The target is a MerR family transcriptional regulator from Gammaproteobacteria, possibly just one domain of it.

Target sequence: MNITVKTLTGTVLDDRVHLSLEEVCEACSVRTDWVVDLVNEGILEPSGDRRTEWKFSGSVLSRVQVARRLQSDLGINLAGIALAIDLLEEIEKMRCRLRGAHRESLNPEWPHR

Starting binder: MKFKFKTREELKKELIEFIRENFEEEDIDLEILLIIAAAKYVNANEAKDEEKAEKAQEEINELIEKIKKRK

In silico complex, binder last:
Amino acid sequence: MNITVKTLTGTVLDDRVHLSLEEVCEACSVRTDWVVDLVNEGILEPSGDRRTEWKFSGSVLSRVQVARRLQSDLGINLAGIALAIDLLEEIEKMRCRLRGAHRESLNPEWPHR
Amino acid sequence: MKFKFKTREELKKELIEFIRENFEEEDIDLEILLIIAAAKYVNANEAKDEEKAEKAQEEINELIEKIKKRK
């Protein structure tokens, strides 16, 4: 139910999409304690003082999906995932900088060795 | 560049710098493999699995050389 977005109208003021911890878990089909582990590892940085008040930018959904795929597909622990995500995003920044703003996020399929 | 056992932050800094200096926008498969190898290295170090850490370090070095030699 997203009537709140339409109430705010189509102005630039709705750039602040914020998700609760529960909404992130539901959107990505992941467990709450795992998302908390992502926060503790520094992979996610919500605003808010405590777990019930955490607000996540909508952009974290792609980080959560990449983290999930790295763990499920490759068996990498959260420390390795944190490094991998930082480096993947550096690649994406460089691709966007060279091509402009229309690049898709990196596909988590892993190339053949 | 040759990698030895390093902290996660040192590895991140060095790999970001390397990727920036050697980036080719049309074919990033080698960079993705490098990132996966770096993540395996961090994974092995946290698990204190020296053999896996050494294997990952060798893979990192091989991928760095392939990236440098890429046309």

Nobody measured binding here; every structure and outcome below was computed.

Step 1 put E31F and N43S into the binder, and the variant was predicted to bind tighter than the starting design. F31 lay against the target's I91 as the glutamate had, presumably a better match for that hydrophobic side chain. S43 kept the hydrogen bonds to the target's N77 and added another through its own backbone. Either substitution could have been responsible, and both were carried into the new running best.

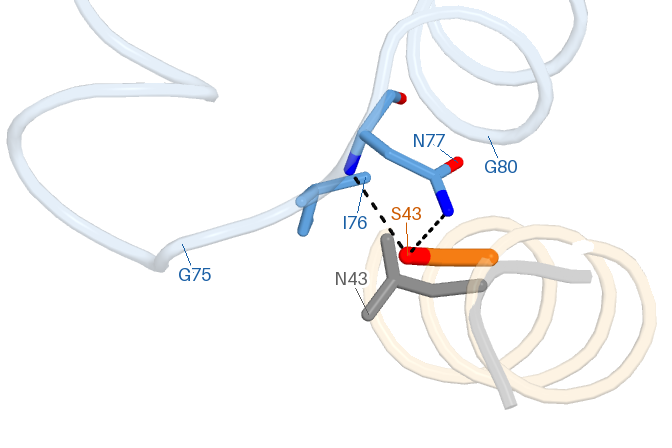
N43S near the target's I76, N77 and G80, with the old side chain gray, the new one orange and target residues blue. Dashes in these pictures mark polar contacts in a single prediction; the description keeps to bonds found in a majority of the models.

Once step 2's K12F and E25D were in the sequence, predicted affinity was about unchanged. F12 gave up a salt bridge to the target's D86 but reached its L87, perhaps an even trade. D25 preserved the salt bridge to the target's R95. Neither was kept.

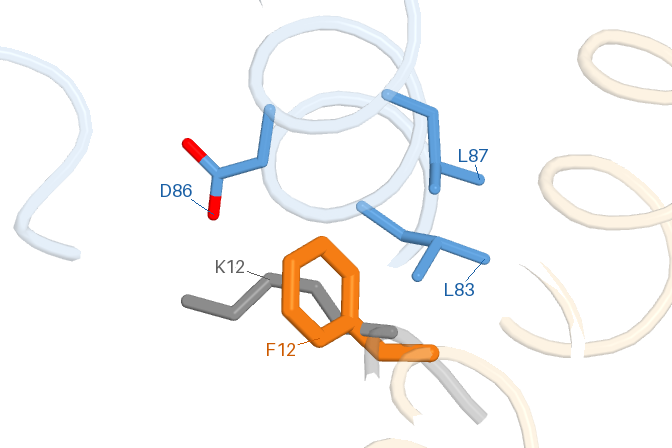
K12F beside the target's L83, D86 and L87.

With K12H, F23V and A38L introduced in step 3, the model showed looser binding. H12 also lost the salt bridge to the target's D86, but phenylalanine had survived that loss. I would suspect V23, which still touched the target's M94 but no longer reached I91 or R95. L38 only grazed the target, and all three were dropped.

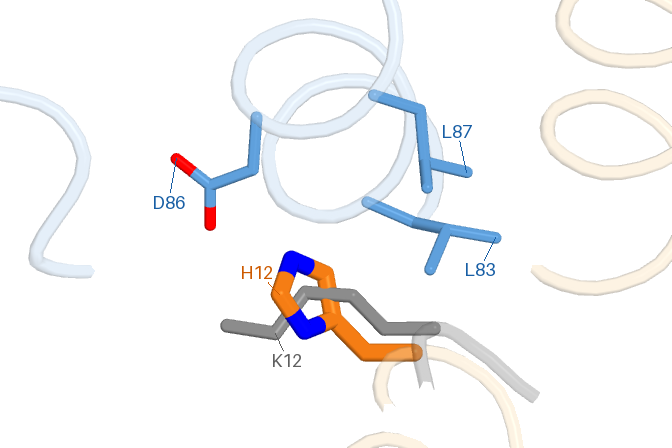
K12H with the target's L83, D86 and L87.

Under F23M, E25I and S43D in step 4, computed affinity held roughly steady, so the running best stayed. Methionine, unlike valine, was long enough to cover the target's I91, M94 and R95. I25 exchanged a salt bridge for nonpolar contact with the target's R95 and L98, while D43 maintained the hydrogen bonds to N77.

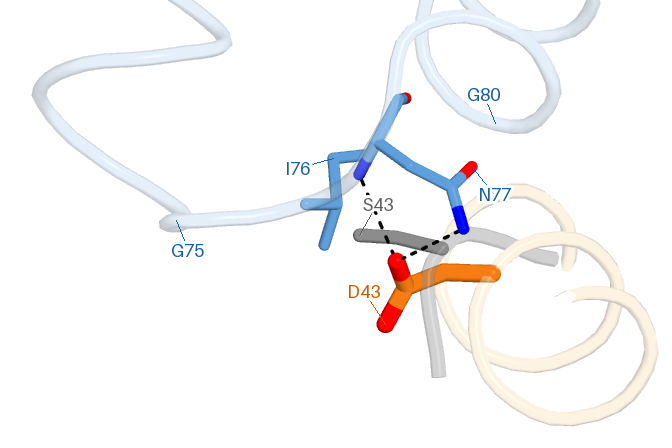
S43D next to the target's I76, N77 and G80.

Step 5's E25Q and A39L variant was predicted to bind far more weakly than the running best. Q25 lost the salt bridge to the target's R95, though I25 had done so without evident cost. A39 had sat against the target's I76 and G80, and leucine also reached L74, L83 and A84. Meanwhile the binder's I36 and K40 lost their contacts with the target's L74 and I76, suggesting that the extra bulk wedged the helix away.

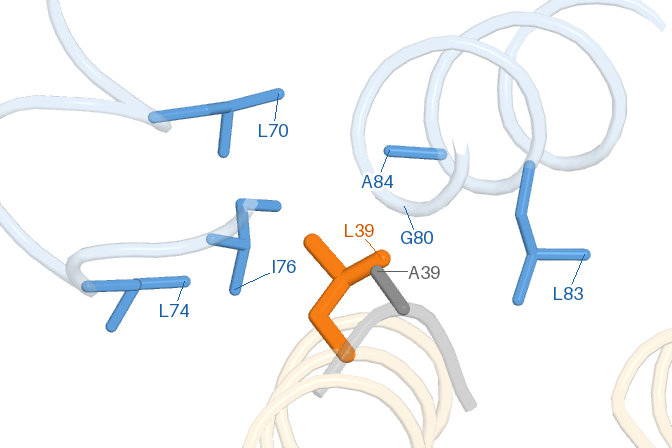
A39L among the target's L74, I76, G80, L83 and A84.

Once E14F, I32E and E46D were in place for step 6, expected affinity was much the same, and none was retained. Binder position 14 had no lasting target contact either way. E32 lost the isoleucine's contacts with the target's W110 and P111, while D46 gained a hydrogen bond to N77. These effects may have been small or may have cancelled.

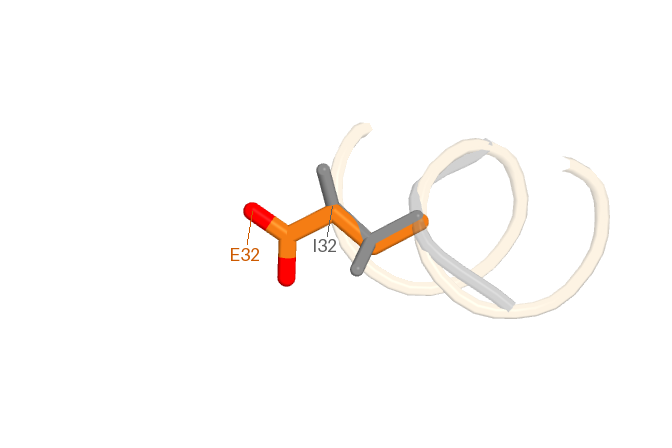
I32E, with the old binder laid onto the new pose and no target residue close enough to draw.

Introducing D29E and S43A in step 7 gave essentially steady predicted binding and no new running best. Binder position 29 went from brushing the target's P111 to no stable contact. A43 retained only the hydrogen bond from its own backbone to the target's N77, so the serine hydroxyl seemed dispensable.

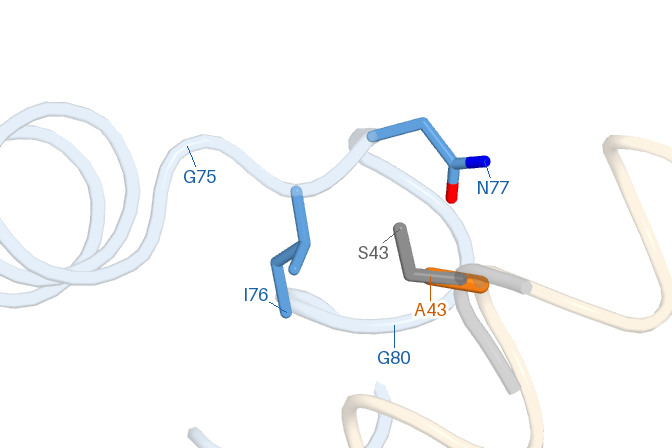
S43A near the target's I76, N77 and G80.

Under step 8's F23L, E25R and A39E, predicted affinity fell sharply. The model could not place the binder with confidence, so there were no contacts to interpret. Chemically, R25 would face the target's like-charged R95, and E39 would bring bulk and charge to the spot by I76 and G80, but those were only guesses at the cause.

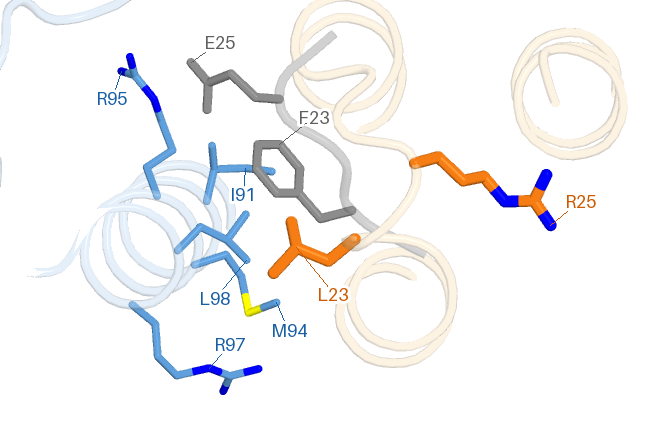
F23L and E25R laid onto the earlier design's pose, near the target's I91, M94, R95 and L98.

Step 9's variant, with L33V, S43W and E46Y, bound more weakly than the running best in the prediction. W43 lay across the target's G75, I76 and N77 without any of serine's hydrogen bonds, including the backbone one that even alanine had kept. V33 lost the target's P111, and Y46 left A79 and merely skimmed N77. Any of these losses could have mattered.

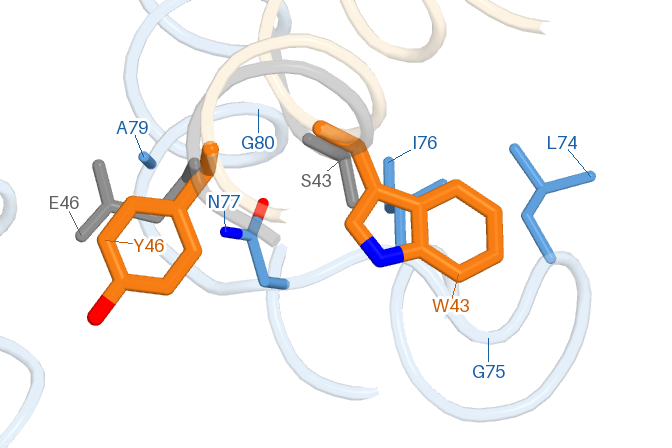
S43W and E46Y around the target's G75, I76, N77 and A79.

Once step 10 had added L11P, I36L and V42I, modelled affinity was about level. P11 lost contact with the target's L83, but I42 picked that residue up, possibly compensating. L36 met the target's L74 as isoleucine had. Proline usually strains a helix, yet the set showed no net penalty; it was not carried forward.

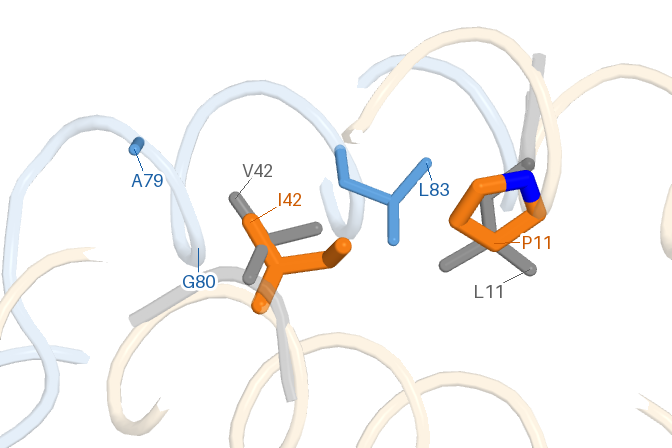
V42I and L11P with the target's A79, G80 and L83.

When A39E and K40L were introduced in step 11, the predicted result was much looser binding. E39 put a carboxylate against the target's I76, G80 and A84, an uncharged patch with no obvious partner for it. L40 hardly reached I76, and the binder's I36 again came off the target's L74, pointing to crowding as in step 5.

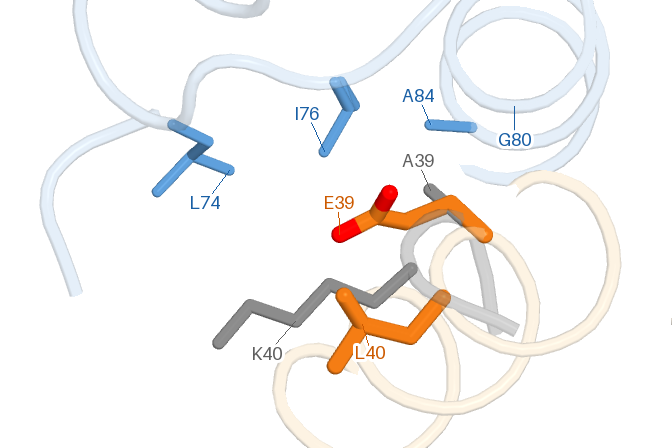
A39E and K40L by the target's L74, I76, G80 and A84.

Under L15A and E46Q in step 12, computed affinity hardly moved. A15 still touched the target's L87 despite being smaller. Q46 stayed against the target's A79 and hydrogen bonded to N77, but as with D46, that bond came with no net gain. The running best remained the step 1 design.

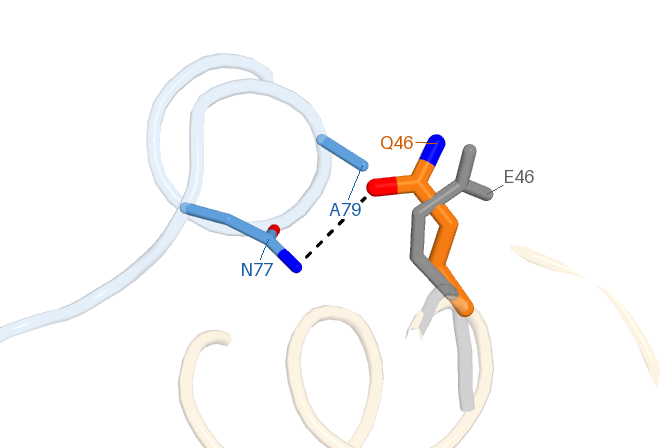
E46Q beside the target's N77 and A79.

In step 13, the L33Q and A39M variant was predicted to be a far weaker binder than the running best. Q33 lost the target's P111. M39 stretched to the target's L70, L74 and A84, while the binder's I36 and K40 lost their contacts. Even a flexible, hydrophobic side chain apparently did not fit here, which implicated size more than charge.

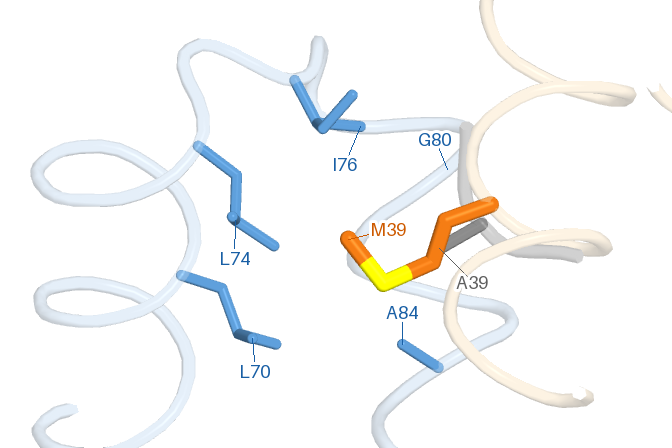
A39M among the target's L70, L74, I76, G80 and A84.

Once D29F and A47Y were in the sequence at step 14, predicted affinity was lower. F29 found no lasting partner. Y47 settled against the target's N77, and although the binder's E46 gained a hydrogen bond to that residue, the backbone bond from S43 disappeared. The ring may have disturbed the fit to this target loop.

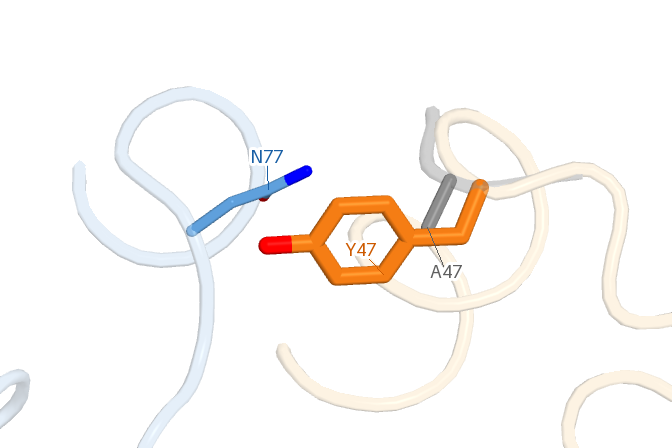
A47Y next to the target's N77.

Introducing R8F, I28L and K66E in step 15 gave tighter predicted binding. F8 surrendered a salt bridge to the target's E41 and a hydrogen bond to the A79 backbone, but stayed against L83, a natural partner for an aromatic ring. L28 kept its contact with the target's R95. On the binder's third helix, E66 formed a salt bridge to the target's R113, which lysine would have repelled. The credit could not be divided, and all three entered the running best.

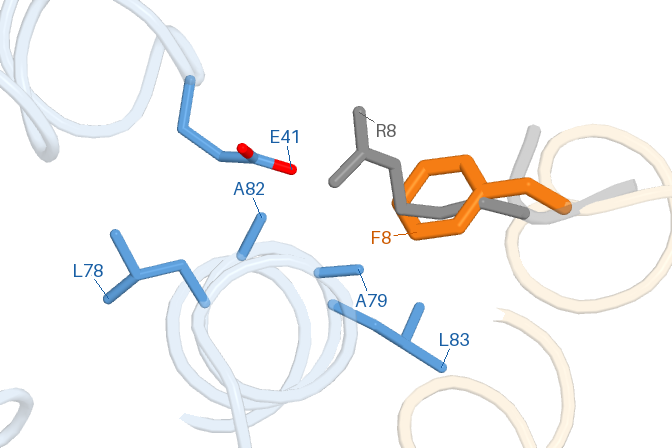
R8F near the target's E41, A79 and L83.

Under step 16's F8H and E62M, expected affinity went down from that new level. The more polar H8 lost the target's L83, and M62 lost the glutamate's marginal contact with R113. The binder's D29, I32 and L33 also all came away from the target's P111, so the cost could have arisen at either site.

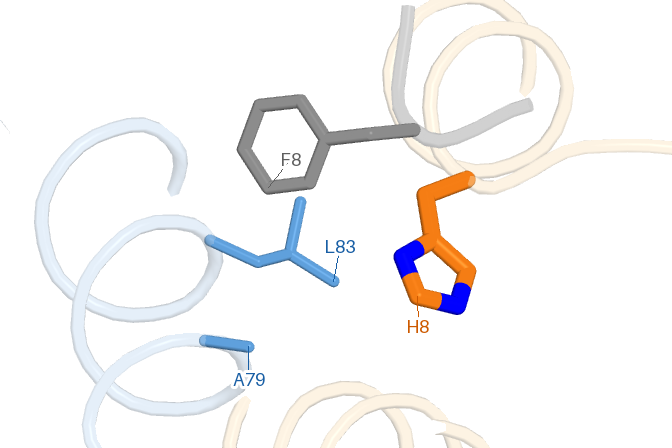
F8H with the target's A79 and L83.

Step 17's L33R and I36M variant was modelled as binding more weakly than the running best. R33 lost the target's P111 and R113, plausibly through repulsion from the latter. M36 kept the target's L74 and reached L70 and L88, but let go of W110. Both substitutions thus appeared to loosen the hold on the target's C-terminal tail.

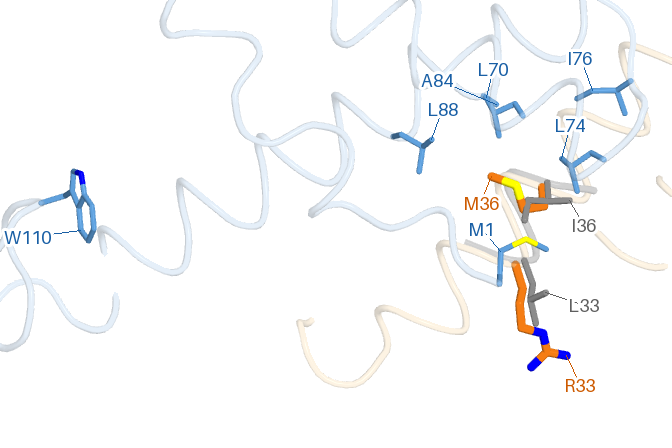
I36M and L33R with the target's L70, L74, L88 and W110.

The best design overall came from step 15 and carried R8F, I28L, E31F, N43S and K66E. It had a confidently modelled interface and was predicted to bind far better than the start.

Final binder: MKFKFKTFEELKKELIEFIRENFEEEDLDLFILLIIAAAKYVSANEAKDEEKAEKAQEEINELIEEIKKRK

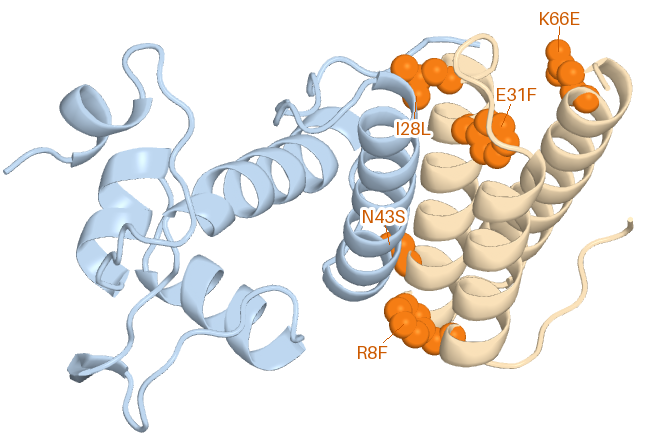
The final complex, with the target pale blue, the binder pale orange and the side chains that differ from the start as orange spheres.

For this target, the predictions favor hydrophobic cover along the helix bearing L83, L87, I91 and M94. The binder supplied it through F8, L11, L15, I16, I19, F23, F31 and I35, with position 23 apparently needing the reach of phenylalanine or methionine. Around that core, the binder's K12, R20 and E25 paired with the target's D86, E90 and R95, though the bridges from 12 and 25 looked replaceable.

The strongest preference was for alanine at binder position 39, opposite the target's I76 and G80. Every variant with leucine, glutamate or methionine there was predicted to be far worse, although each had other substitutions too. At binder position 43, the predictions favor a small residue whose backbone can hydrogen bond to the target's N77, and they argue against large aromatics at 43 or 47.

At the target's tail, they favor leucine at binder position 33 against P111, an aliphatic residue such as isoleucine at 36 between L74 and W110, and glutamate at 66 facing R113. Since substitutions always came in groups, these individual preferences are inferences. Avoid choosing a side chain just because it touches more of the target: the larger residues at 39 did exactly that, in designs that were among the weakest predicted.